# Side-chain replacements in a minibinder against a Planctomycetales transport-associated protein

The target is a transport-associated protein from Planctomycetales, and the sequence used here may represent a single domain of it.

Target sequence: MEALAPACALVDHVHGLLSQSPHIAPRDLQVIADEGAVRLHGTVGSFFQKQMAQELLRRVDGVERIENLLQVNW

Starting binder, a 91-residue minibinder: SNNAFEEAFAANPNINLDALLKDVETFVKTARKEKLSKDTIARIGRTLLIVLGINPDEFDFGDDDDEEEIEALLSSIYERAAEVVAERKAQ

Structure prediction before any mutation:
Amino acid sequence: MEALAPACALVDHVHGLLSQSPHIAPRDLQVIADEGAVRLHGTVGSFFQKQMAQELLRRVDGVERIENLLQVNW
Amino acid sequence: SNNAFEEAFAANPNINLDALLKDVETFVKTARKEKLSKDTIARIGRTLLIVLGINPDEFDFGDDDDEEEIEALLSSIYERAAEVVAERKAQ
């Protein structure tokens, strides 16, 4: 086993981080990683939750760009 | 060019305004409870203000993590948001 799939590990880490956060509570969360870009799909209940998701990812190694496509359904 | 605020407003402005103000309230409460850093407060706060159509430059986000200054900032953001929402409902 010479190589892990870094995009898969990143996706799992980001998905876990967002799903476990008490401040975000996303529904139908999908995370797609492509060469340092992370795209977020799903539904959150507020613009605060949408932006908090982006702030949590800012600290994650391997995330260079965030495309925040979370929909706000209030 | 359109932005998220204008699109949300056109669809259901009165409901969206109440939700946006409650969103600012939740932001402020979370920032206090979790002791969010000034940088995090600035990034989230600027975005919420922009969504409400408020110029974030009205606020001094500073680079100081003084608890009194952070509390004053959070209070002023909520007060300004409440004022803007009330004004827009009166239109």

The site centers on a target helix bearing the aromatic pair F47 and F48, followed by Q51, M52, E55 and R58. Target loops contribute H23, S46 and W74. The starting binder meets this surface with its second and third helices.

All structures and binding effects described here are computed, and none is measured. Each design is built on, and compared with, the best one so far, called the baseline.

## Design 1: T30V

Predicted affinity for the target after T30V is improved. Position 30, in binder helix 2, lies against target H23 and F48 both before and after the replacement. Valine keeps the branched shape of threonine but exchanges a hydroxyl for a methyl group, which probably suits the neighboring phenyl ring better. Binder E34 also gains a hydrogen bond to target H23. T30V enters the baseline.

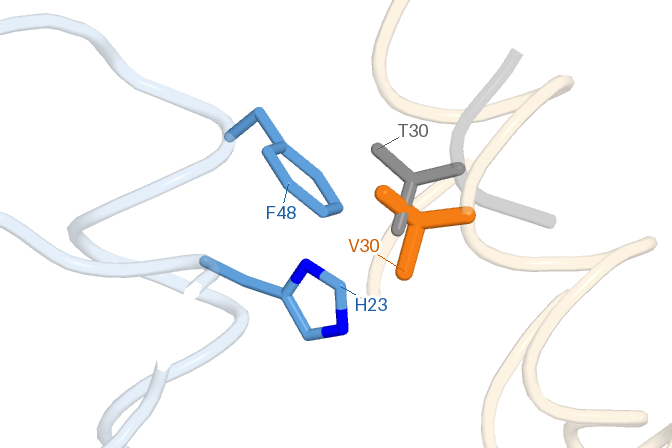
T30V beside target H23 and F48, with the old side chain in gray, the new one in orange and target residues in blue. The close-ups each come from a single predicted structure, whose polar contacts are dashed; the text follows the consensus of the predictions, so the two can differ.

## Design 2: F5Y

F5Y is evaluated for its effect on binding, and the computed call is neutral. Neither ring makes a steady target contact from this position in binder helix 1, so the added hydroxyl has no evident partner. Binder I44 loses contact with target M52 at no apparent cost. The baseline is unchanged.

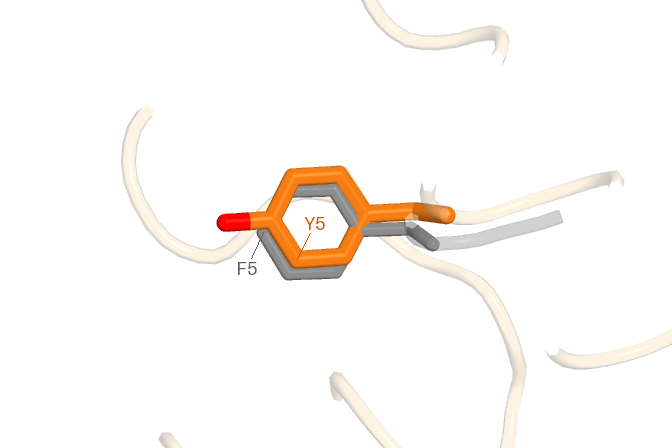
F5Y, with no target residue near enough to be drawn.

## Design 3: D23H/R43K/R46A

The modelled interface after D23H/R43K/R46A is plausibly far less stable, and no reliable binding pose emerges. In the baseline, D23 of binder helix 2 hydrogen-bonds to target S46 and to the backbone of F47 and F48. A carboxylate is well suited to capping the start of a helix in this way, and histidine is unlikely to reproduce the arrangement.

In binder helix 3, lysine keeps the charge of R43, which forms a salt bridge with target E55, while R46 has no steady target contact to lose. D23H is therefore a reasonable suspect, although it is not tested alone. The design is set aside.

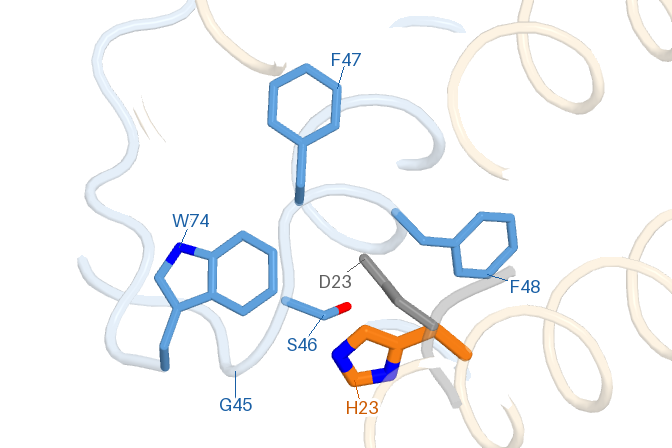
D23H with target G45, S46, F47, F48 and W74.

## Design 4: L20I/V30I/L48K

Introduced into the baseline, L20I/V30I/L48K produces a large predicted loss in binding, leaving the binder without a dependable placement. Binder L20 (helix 2) and L48 (helix 3) normally rest against target F47, and L20 also reaches W74. Lysine at 48 would put a charge in this hydrophobic patch, while the isoleucines alter the branching at 20 and add bulk at 30. Any of these could contribute, and none is kept.

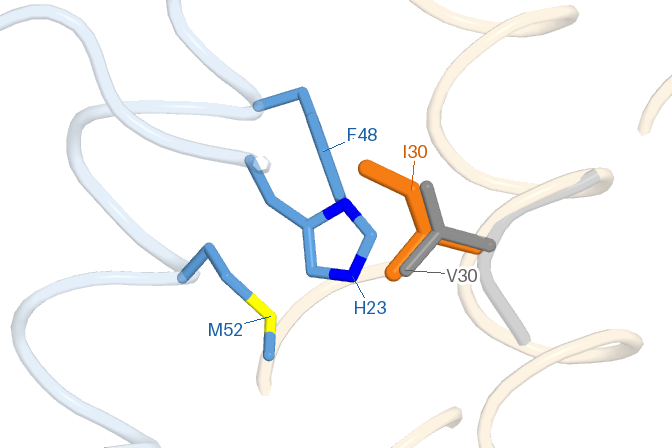
V30I, laid onto the baseline pose, with target H23, F48 and M52.

## Design 5: L20M

The binder receives L20M, and the predicted outcome for binding is essentially no change. Methionine touches target F47 and W74 just as leucine does. A flexible nonpolar chain appears to serve about equally well in this baseline, and leucine stays.

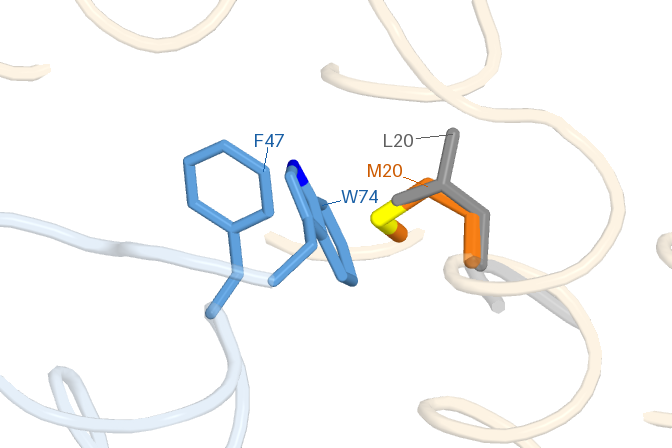
L20M with target F47 and W74.

## Design 6: E34Q/T40F/I44V

Incorporating E34Q/T40F/I44V is expected to reduce affinity sharply, and the complex cannot be modelled with confidence. In the baseline, binder E34 hydrogen-bonds to target H23. In binder helix 3, T40 hydrogen-bonds to target E55, and I44 lies across target F48, Q51, M52 and E55.

Glutamine removes a charge, phenylalanine puts a bulky ring in place of a small hydrogen-bond donor, and valine shortens a central side chain. Their effects cannot be separated, and the baseline stands.

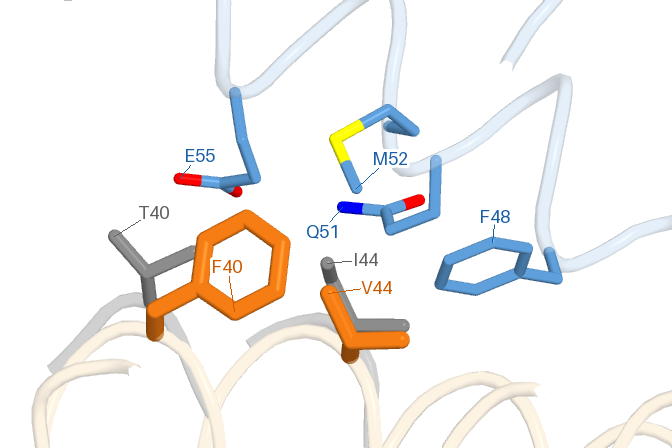
I44V and T40F with target F48, Q51, M52 and E55.

## Design 7: D23L/F27L/V51I

Computed affinity after D23L/F27L/V51I is greatly reduced, with no well-defined bound arrangement. Leucine cannot make the hydrogen bonds that binder D23 forms at the start of the target helix. F27L removes a ring in binder helix 2 that meets target F48, and V51I enlarges a helix 3 side chain next to target F47. As in design 3, the result fits an important role for D23 without isolating it. The replacements are dropped.

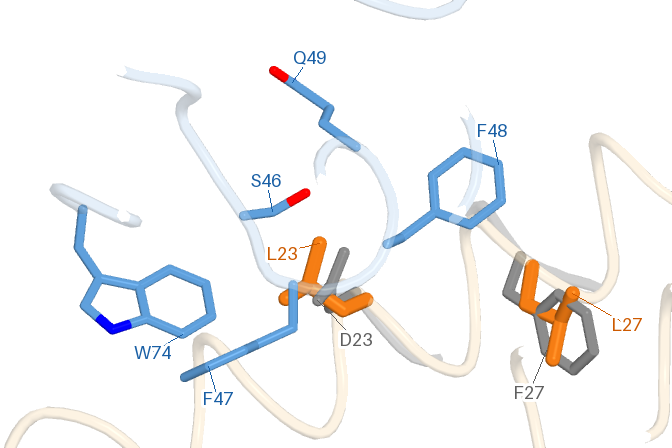
D23L and F27L, laid onto the baseline pose, with target S46, F47, F48, Q49 and W74.

## Design 8: F27Y/E34L/R43M

F27Y/E34L/R43M is evaluated next, and the computed call on binding is strongly unfavorable. No trustworthy pose is obtained. Nonpolar residues at binder positions 34 and 43 can form neither the hydrogen bond to target H23 nor the salt bridge to target E55. Tyrosine at 27 also adds a hydroxyl to the ring beside target F48. Lost polar pairing and a poorer aromatic fit are both possible causes. The baseline is retained.

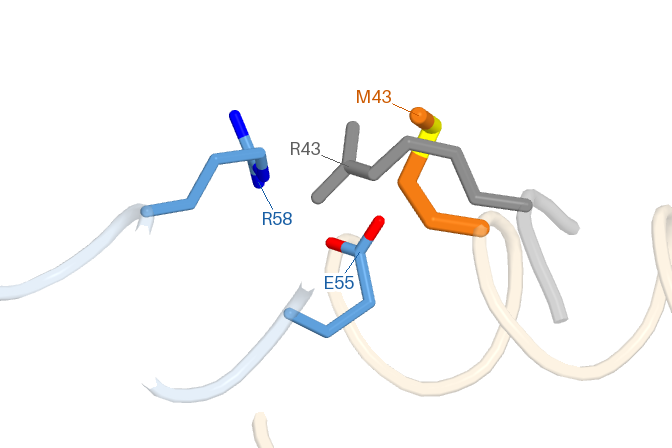
R43M with target E55 and R58.

## Design 9: F9Y

The predicted interface after F9Y is plausibly as stable as before. Position 9 lies in binder helix 1 and has no steady target contact as either phenylalanine or tyrosine, which may explain why the hydroxyl matters little here. The design is not adopted.

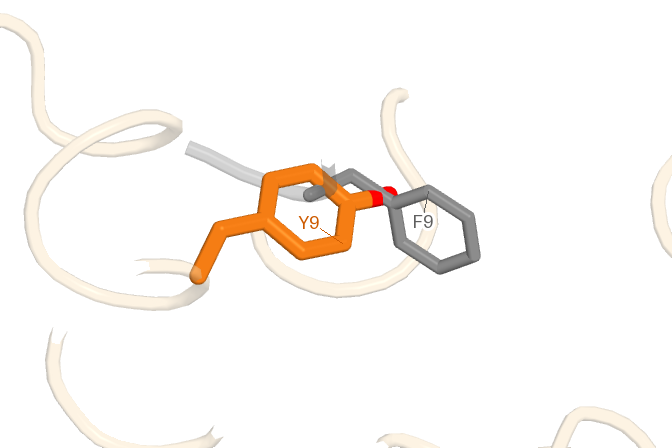
F9Y, with the old binder laid onto the new pose and no target residue close enough to show.

## Design 10: F5Y/F9Y/G45A

Added to the baseline, F5Y/F9Y/G45A produces a predicted gain in binding. None of these positions steadily contacts the target before or after. In binder helix 3, however, T47 gains a hydrogen bond to target Q51 and L48 reaches target F48, while I44 loses contact with target M52.

Alanine favors helical structure more than glycine does, so G45A may steady helix 3. Each tyrosine is neutral alone, which points to G45A or to the combination, but G45A is never tested separately. All three replacements enter the baseline.

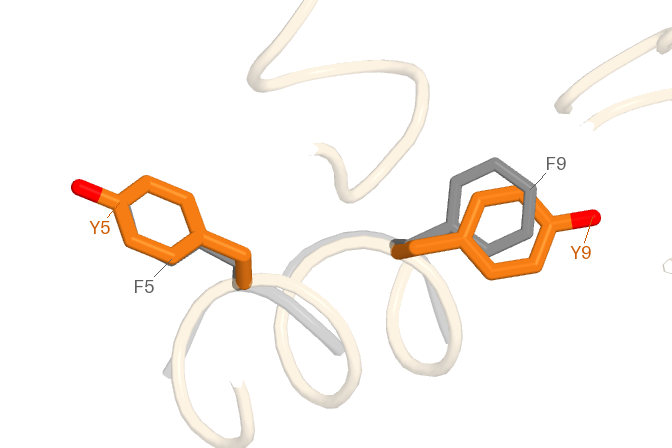
F5Y and F9Y, with no target residue within drawing range.

## Design 11: A19T/F27Y

With A19T/F27Y made to the binder, the predicted outcome for binding is a steep decline. Both helix 2 positions keep their partners, target W74 for 19 and target F48 for 27. Binder I15 even gains contact with target F47 and W74, and binder D23 with W74, so the contacts do not explain the result. One possibility is that the new hydroxyls are poorly accommodated against aromatic surfaces. F27Y also appears in design 8, but never alone. Neither replacement is carried forward.

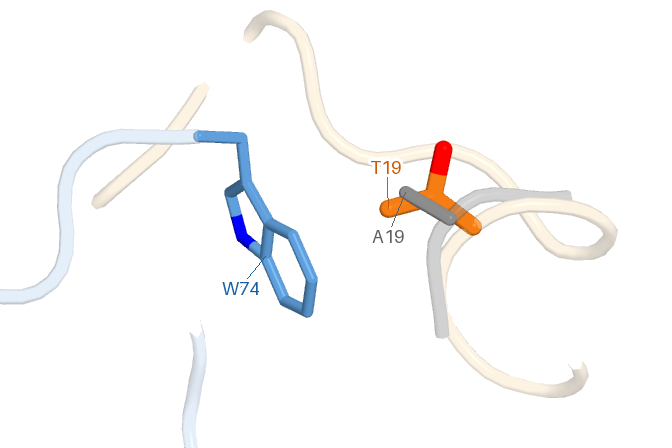
A19T beside target W74.

## Design 12: L36F/R43H

Incorporating L36F/R43H is predicted to reduce affinity. In a binder loop, L36 only grazes target M52, and phenylalanine makes fuller contact. Histidine at 43 stays near target R58 and avoids the like-charge approach that arginine makes to it, but no longer reaches target E55.

The lost salt bridge may outweigh these gains, even though binder D39 now pairs with target R58 and binder T40 hydrogen-bonds to target E55. A cost from L36F cannot be excluded. The baseline remains as it is.

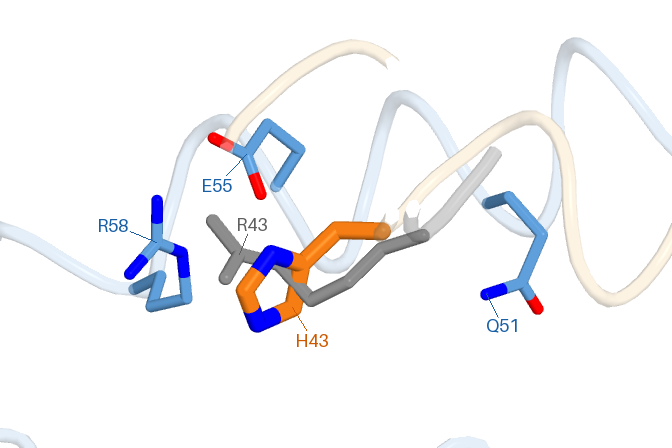
R43H with target Q51, E55 and R58.

## Design 13: N12D/D64G

Predicted affinity after N12D/D64G is greatly improved. Both positions lie in binder loops, and neither has a steady target contact before or after. The new contacts come from binder helix 1, where Y5 now lies against target F47 and Q71 and hydrogen-bonds to the backbone of target V72.

Aspartate at 12 may alter the turn after helix 1, and glycine at 64 removes a charge from a very acidic loop while adding flexibility. Either might help helix 1 settle on the target, but their roles are unresolved. Both join the baseline.

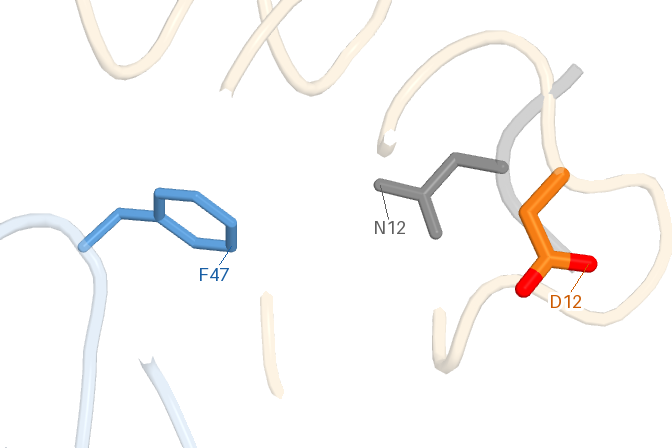
N12D with target F47.

## Design 14: Y5L

Y5L is assessed for its effect on binding, and the computed call is unfavorable. In the baseline, binder Y5 touches target F47, K50, Q71 and V72 and hydrogen-bonds to the V72 backbone. Leucine merely brushes K50, and binder Y9 loses a hydrogen bond to target W74 as well. With helix 1 engaged, the reach and hydroxyl of tyrosine appear to matter in a way they do not in design 2. Y5 is kept.

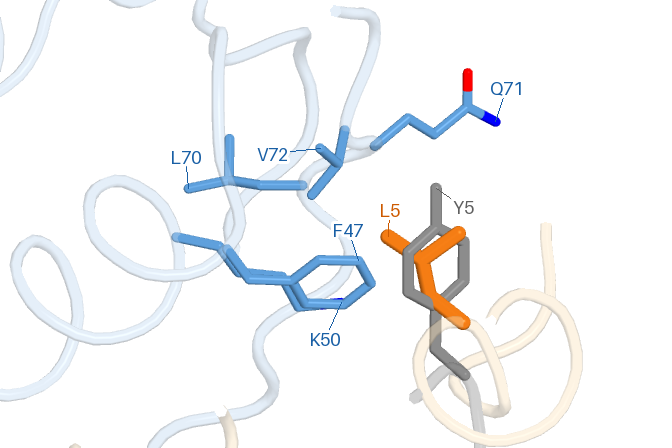
Y5L with target F47, K50, L70, Q71 and V72.

## Design 15: L20M

The modelled interface after L20M in the current baseline is plausibly less stable. Methionine again preserves contact with target F47 and W74. This time, however, binder Y5 loses its contact with target Q71 and its hydrogen bond to the V72 backbone, and binder E6 leaves target F47. The longer chain may disturb helix 1, which now shares F47 with position 20. That would explain why the same replacement is neutral in design 5, before helix 1 engages. Leucine is retained.

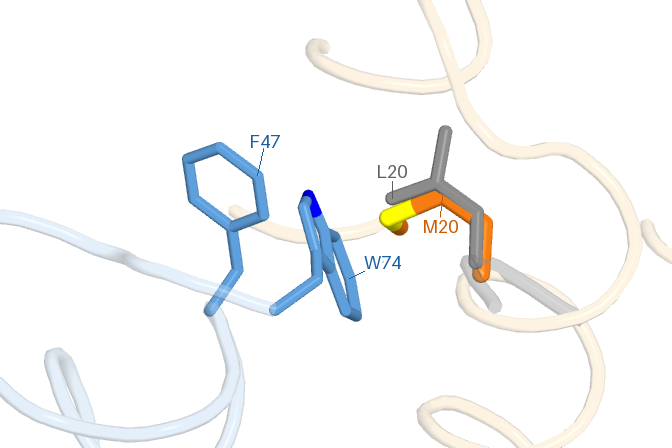
L20M in the current baseline, with target F47 and W74.

## Design 16: Y5T/I44W

Introduced into the baseline, Y5T/I44W produces a large predicted loss in binding, and no credible pose remains. Threonine has a hydroxyl but is probably too short to reach the target V72 backbone from binder position 5. Tryptophan may crowd the space that binder I44 fills against target F48, Q51 and E55. Either or both could be responsible, and the design is not kept.

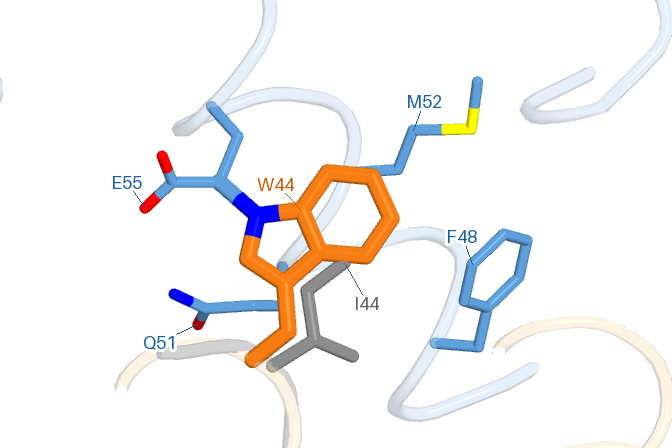
I44W with target F48, Q51, M52 and E55.

## The best design and what the predictions favor

Design 13 is the best overall, carrying F5Y/F9Y/N12D/T30V/G45A/D64G relative to the start. Its predicted binding is far stronger than that of the starting binder, and its interface is modelled with confidence.

Final sequence: SNNAYEEAYAADPNINLDALLKDVETFVKVARKEKLSKDTIARIARTLLIVLGINPDEFDFGDGDDEEEIEALLSSIYERAAEVVAERKAQ

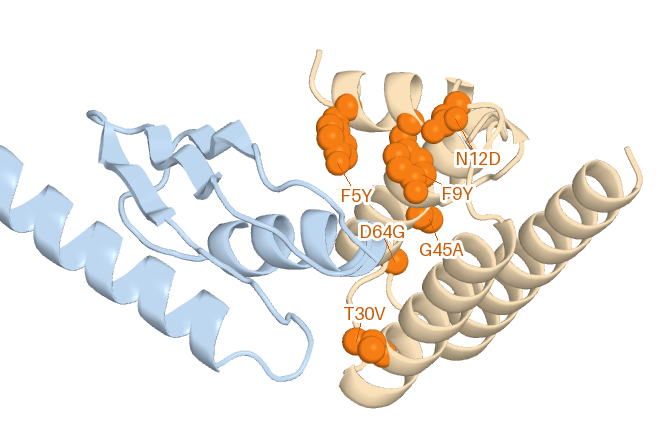
The final complex, with the target in pale blue, the binder in pale orange and the side chains that differ from the start as orange spheres.

The predictions favor nonpolar cover for the target's aromatic residues. Binder L20, L48 and V51 meet target F47, binder F27, V30 and I44 meet target F48, and binder A19 and L20 meet target W74. Single replacements support valine over threonine at 30 and, once helix 1 engages, leucine over methionine at 20. Tyrosine is preferred to leucine at 5, where it spans target F47 and the V72 backbone. Binder Y9 adds ring contact and a hydrogen bond at target W74.

Around this core, the best models retain matched polar partners. Binder D23 caps the target helix at S46, F47 and F48, binder E34 and T47 hydrogen-bond to target H23 and Q51 respectively, and binder R43 forms a salt bridge with target E55.

The predictions disfavor designs that give up D23, E34 or R43, place a charge at 48, alter the ring at 27, or resize 44, although this evidence comes entirely from combined replacements. They also favor attention to positions away from the contact surface, since the largest computed gain follows a pair of loop replacements that make no steady contact with the target.